Minibinder variants against a bacterial iron-sulfur cluster assembly accessory protein

The starting design is a 94-residue minibinder that rests mainly two of its helices against the target, a bacterial iron-sulfur cluster assembly accessory protein. All structures and binding outcomes here are computed predictions, not assay results.

Target sequence: MQQATLEFTVTPSAAKEIKRIADENGITDIILRVRVVPGGCSGFQYAMGFDDEISETDKVVEAENGVKVVIDEFSAPYIRGAVLDYVTDFMGGGFTIKNPNAVSSCGCGNSFSCG

Starting binder sequence: SEERIRMRVYAVYAAFARRYPGEVERVRNKDDLYNYIYRRFPDEVEELKRMGLSRDEIRDRLYRVYMENLDFMDWVERRRKKGDGFHQVIFINQ

On binder helix 1, R6 lies against target P77 and Y78, while Y10 sits among target P38, F44, F74 and Y78 and hydrogen-bonds to the backbone of target V36 and V37. On binder helix 5, F72 and W75 cover the strand surface around target R35, and D71 and R79 form salt bridges. In the following loop, binder F86 meets target I21, M48 and F50. Each step makes one or more swaps in the template, the best binder so far, and is compared with it.

Step 1. R6S+F72L appears to impair predicted binding severely, and the template stays. Serine is much shorter than the arginine that reaches target P77 and Y78, and leucine lacks the flat ring that covers target R35, V37 and A47. The variant cannot be placed reliably on the target, so there are no new contacts to inspect. Lost packing is a plausible cause, but either swap could be responsible.

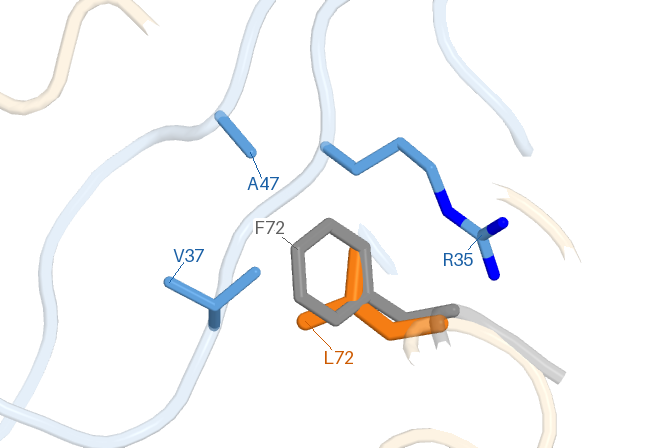
F72L beside target R35, V37 and A47, with the old side chain gray, the new one orange and target residues blue. In every panel, a dashed line is a polar contact in that particular model; the text follows the consensus of the predictions, so the two can differ.

Step 2. For E3L+F86Y, the predicted consequence for complex formation is a large gain. Binder E3 only grazes target P77, whereas L3 rests against target N101. Binder Y86 keeps target F50 but trades I21 and M48 for I27, D51 and D52, a partly polar patch that may suit a ring bearing a hydroxyl. Elsewhere, binder Y10, I90 and Q94 pick up target G43, F95 and A102, respectively. The credit cannot be divided, and both swaps enter the template.

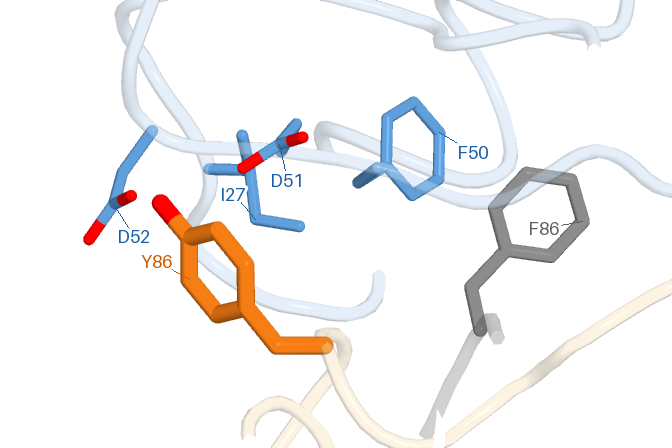
F86Y with target I27, F50, D51 and D52, the old binder laid onto the new pose.

Step 3. R6M+E44R likely makes a far poorer binder than the template and is dropped. Binder M6 keeps target Y78 but loses P77. On helix 4, binder R44 gives up the contact that E44 makes with target F112, and binder V12 and A15 lose that ring too. New contacts, including binder L3 with target Y78, apparently do not compensate. Helix 1 may be less well seated, though neither swap is isolated.

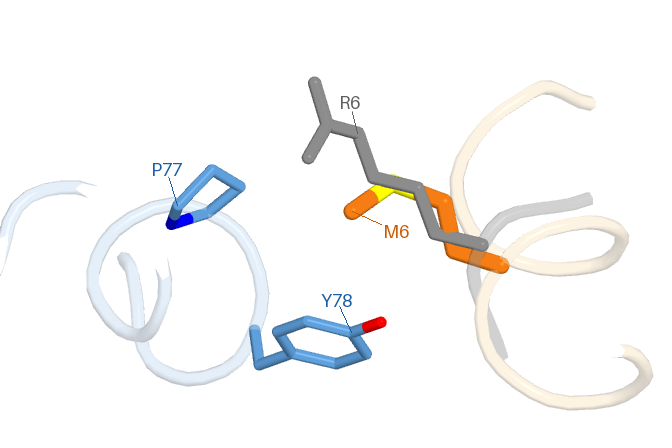
R6M beside target P77 and Y78.

Step 4. Engagement of the target by the E68L+N69Y variant is predicted to wane, so the template holds. Binder L68 still touches target F74 and removes a negative charge near target D72, while Y69, like N69, meets target P38. However, binder Y10 loses its hydrogen bond to target V37 and its contacts with target G43 and F74. One reading is that the altered helix 5, now carrying a bulky ring, disturbs helix 1 nearby.

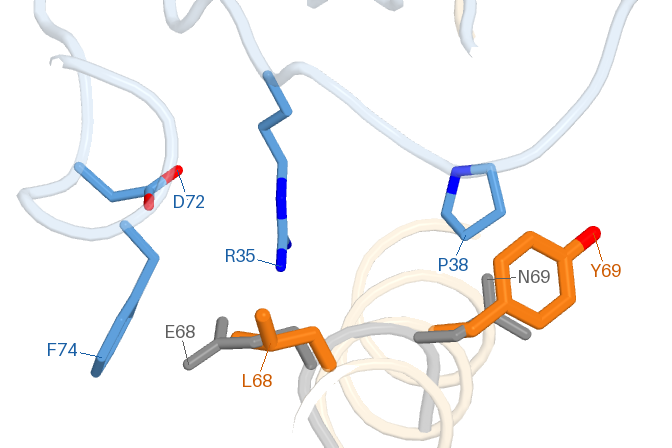
E68L+N69Y with target R35, P38, D72 and F74.

Step 5. D84P appears to improve predicted binding and joins the template. Binder D84 has no stable partner on the target, and P84 only brushes target N25 and I27. Binder Y10 also loses its hydrogen bond to target V36, so the contacts do not explain the gain. Proline restricts backbone motion and may steady the loop that presents binder Y86.

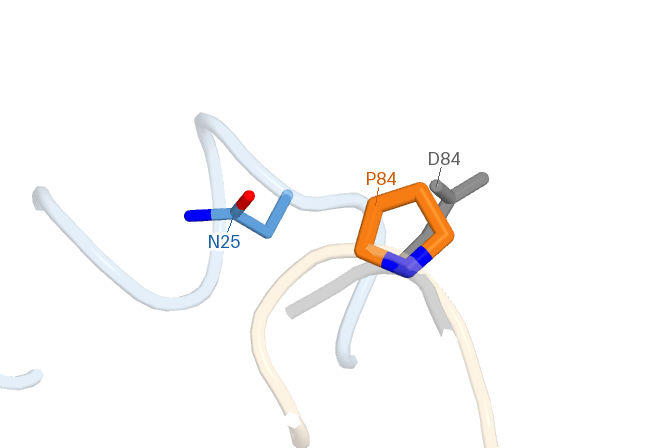
D84P near target N25.

Step 6. With Y10M, the computed effect on complex formation is a gain, and the swap is carried forward. Methionine keeps target P38, F44, F74 and Y78, but gives up target V36, V37 and G43, including the remaining backbone hydrogen bond. Binder Y13 gains target P38, while binder F91 loses target V37. A flexible, nonpolar side chain probably fits this largely aromatic pocket more easily than a rigid ring whose hydroxyl needs a partner.

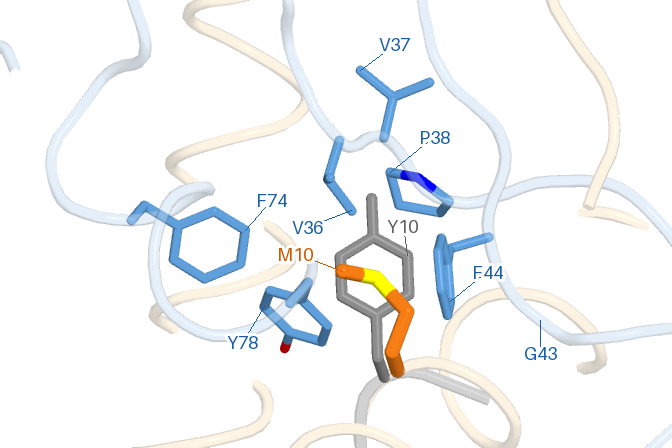
Y10M among target V36, V37, P38, G43, F44, F74 and Y78.

Step 7. I90K is expected to bind on par with the template and is not kept. Both isoleucine and lysine at this binder strand position form a backbone hydrogen bond with the backbone of target M48. Strand pairing uses main-chain atoms, which probably explains why a hydrophobic side chain can give way to a charged one.

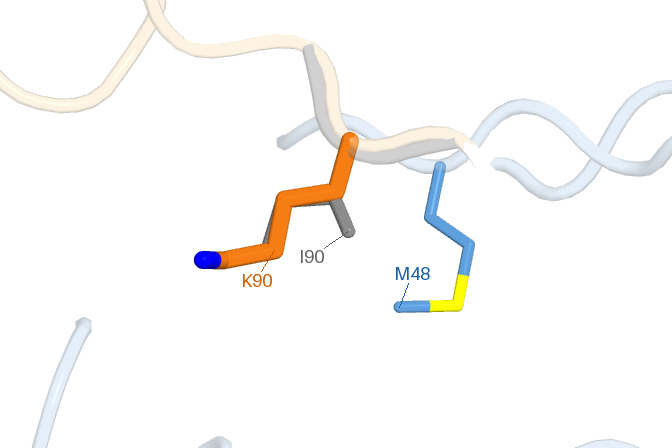
I90K beside target M48.

Step 8. Modelled engagement by the M7Y+N69V variant persists about unchanged, and the template stays. Binder M7 contacts target F44, Y78 and N101; Y7 keeps these and adds target A102 and a hydrogen bond to the backbone of target Y78. Binder V69 still meets target P38, while binder V65 shifts from target F74 to P38. The added contacts bring no net benefit, although opposing effects of the swaps could cancel.

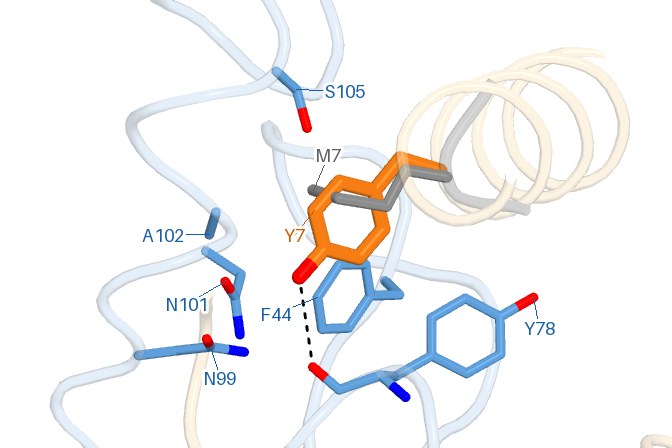
M7Y with target F44, Y78, N99, N101, A102 and S105.

Step 9. R79M+N93P appears to have little effect on predicted binding and is set aside. Binder R79 forms salt bridges with target D51 and D52, whereas M79 simply leans on D51. Binder N93 skims target Q45, and P93 skims Q45 and Y46. The salt bridges look dispensable, unless the proline masks a loss.

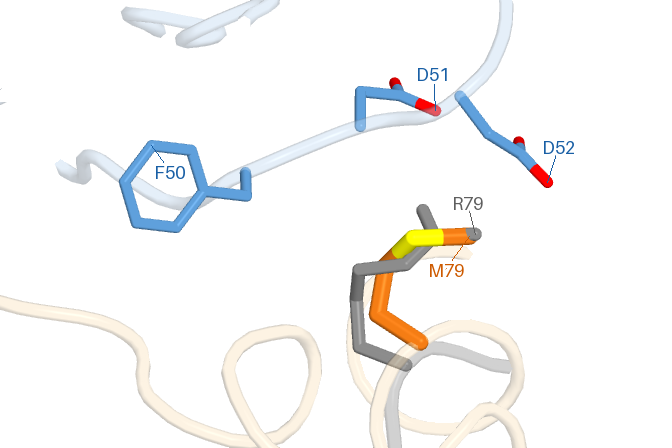
R79M near target F50, D51 and D52.

Step 10. For R79A, the prediction is no real difference in complex formation, and the template keeps arginine. Alanine loses the salt bridges to target D51 and D52 and makes no lasting contact in their place. This single swap suggests that those bridges add little, perhaps because pairing the charges only just repays the cost of taking them out of water.

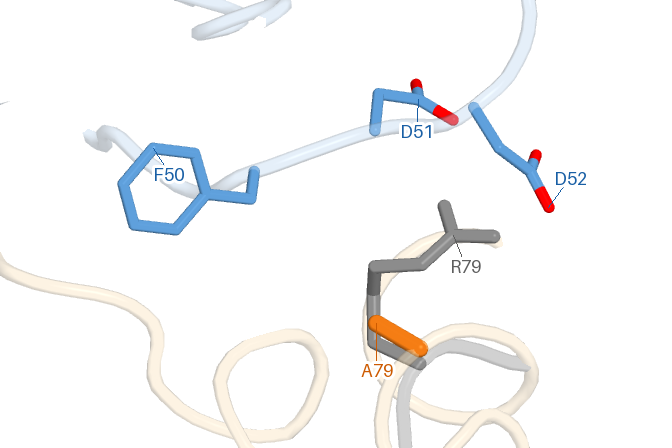
R79A near target F50, D51 and D52.

Step 11. E44L in the binder is predicted to match the template and is not adopted. Binder E44 touches target F112, but L44 finds no consistent partner. That contact alone therefore seems unimportant. The large loss with R6M+E44R more likely reflects removing binder R6, introducing arginine at position 44, or both.

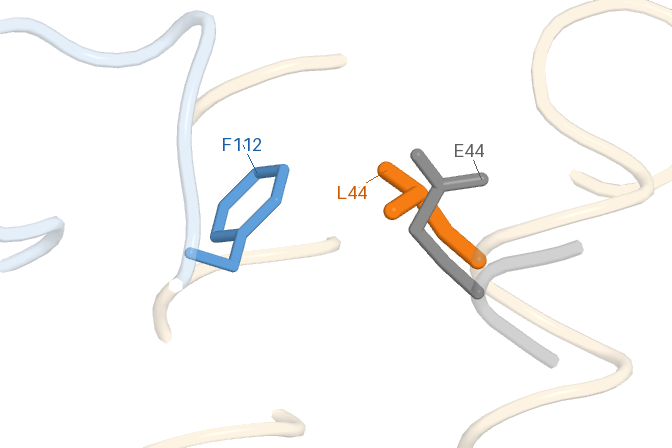
E44L near target F112.

Step 12. Computed engagement of the target by the Y13E variant wanes, so the template retains tyrosine. Binder Y13 lies against target P38, which E13 hardly reaches. Aromatic rings stack well on proline, and a shorter, charged glutamate is probably a poor cover for this nonpolar spot.

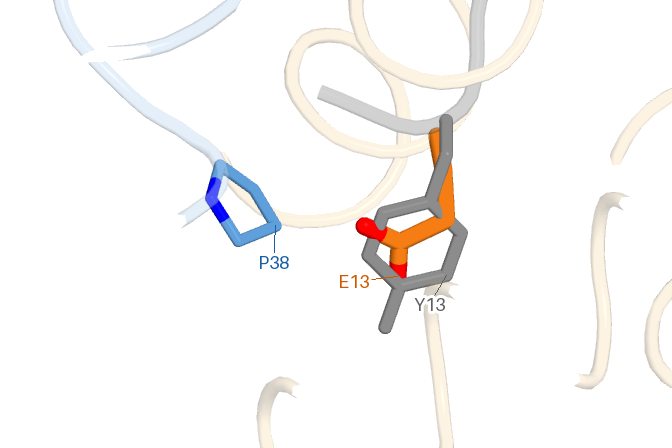
Y13E beside target P38.

Step 13. A11S+I90M appears to leave predicted binding where it is, and neither swap is kept. Binder position 11 stays in marginal contact with target S42 and G43, exchanging a light touch on target F112 for one on S113. Binder M90 preserves the backbone bond to target M48 and lays its side chain on target M48 and F95, while binder M7 gains target A102. This extra packing seems to add little.

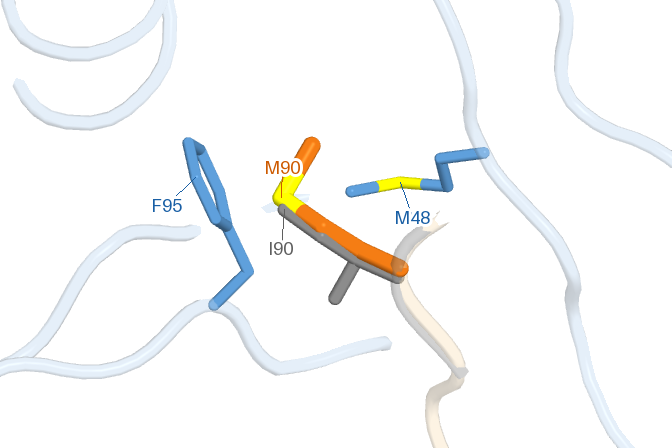
I90M with target M48 and F95.

Step 14. R79M alone makes essentially no difference to modelled complex formation, and the template stands. A simple contact with target D51 again replaces the salt bridges to D51 and D52. The result agrees with R79A and suggests that N93P hides no penalty in step 9.

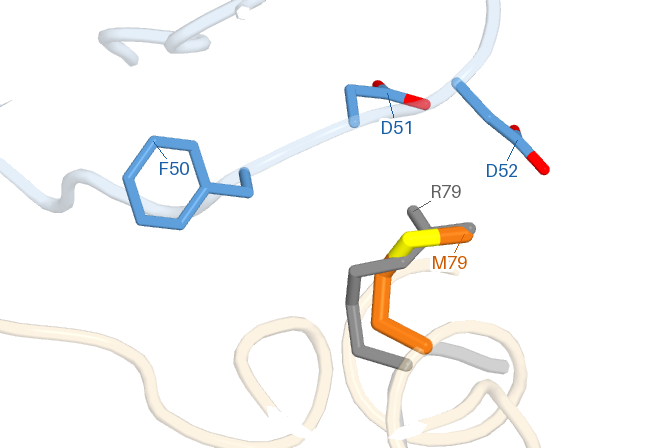
R79M with target F50, D51 and D52.

Step 15. E68A+V89I likely gives a binder on par with the template in predicted strength, and is left out. Binder A68 retains contact with target F74 and removes the like-charge pairing with target D72. Binder I89, like V89, only grazes target A47 and M48, and now also G49. Relieving the apparent repulsion brings no visible benefit in this pair. Since the glutamate can go, the loss in step 4 more plausibly comes from the side chains introduced there.

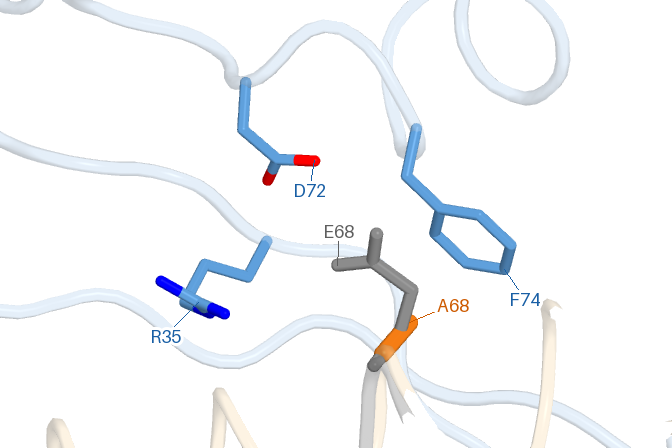
E68A with target R35, D72 and F74.

Step 16. Engagement by the R64K+I90E variant is expected to persist much as before, and the template is unchanged. Binder K64 keeps the positive charge of arginine and its contact with target F74. Binder E90 keeps the main-chain bond to target M48, which again suggests that the backbone matters more than the side chain here.

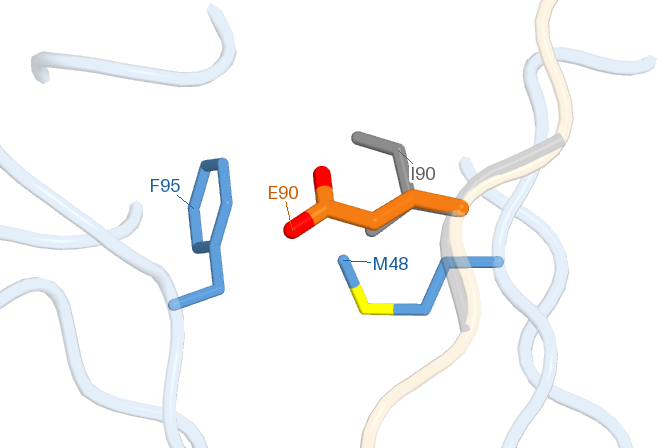
I90E with target M48 and F95.

The best design of the series carries E3L+Y10M+D84P+F86Y. It is predicted to bind far better than the start, and its interface is modelled with confidence.

Final binder sequence: SELRIRMRVMAVYAAFARRYPGEVERVRNKDDLYNYIYRRFPDEVEELKRMGLSRDEIRDRLYRVYMENLDFMDWVERRRKKGPGYHQVIFINQ

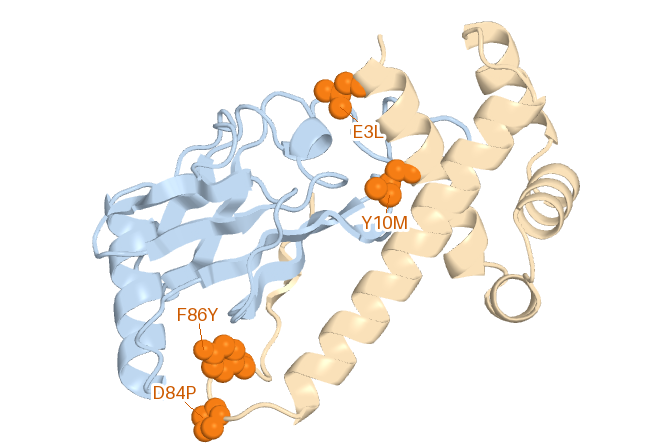
The whole final complex, with the target pale blue, the binder pale orange and side chains that differ from the start as orange spheres.

The predictions favor nonpolar cover for the patch formed by target P38, F44, F74 and Y78. The clearest evidence comes from single swaps on binder helix 1: methionine does better than tyrosine at position 10, and tyrosine better than glutamate at 13. In the binder loop near target N25 and I27, they favor proline over aspartate at 84. Binder L3 and Y86 give the largest gain, but are supported only as a pair.

Binder R6, against target P77 and Y78, and the aromatic F72, over target R35, V37 and A47, are best retained, though the losses on replacing them come from paired swaps. The binder strand pairs with target M48 and Y46 through the backbones of positions 90 and 92, and position 90 accepts nonpolar, positive or negative side chains. Binder D71, W75 and I92 also sit in the interface, but their preferences are untested.

The predictions argue against glutamate at binder position 13 and against the combinations R6S+F72L, R6M+E44R and E68L+N69Y. They show little need for the original charges at binder positions 44, 68 and 79. Overall, they favor well-fitted nonpolar and aromatic side chains on this target, and give no consistent reward for additional salt bridges or hydrogen bonds.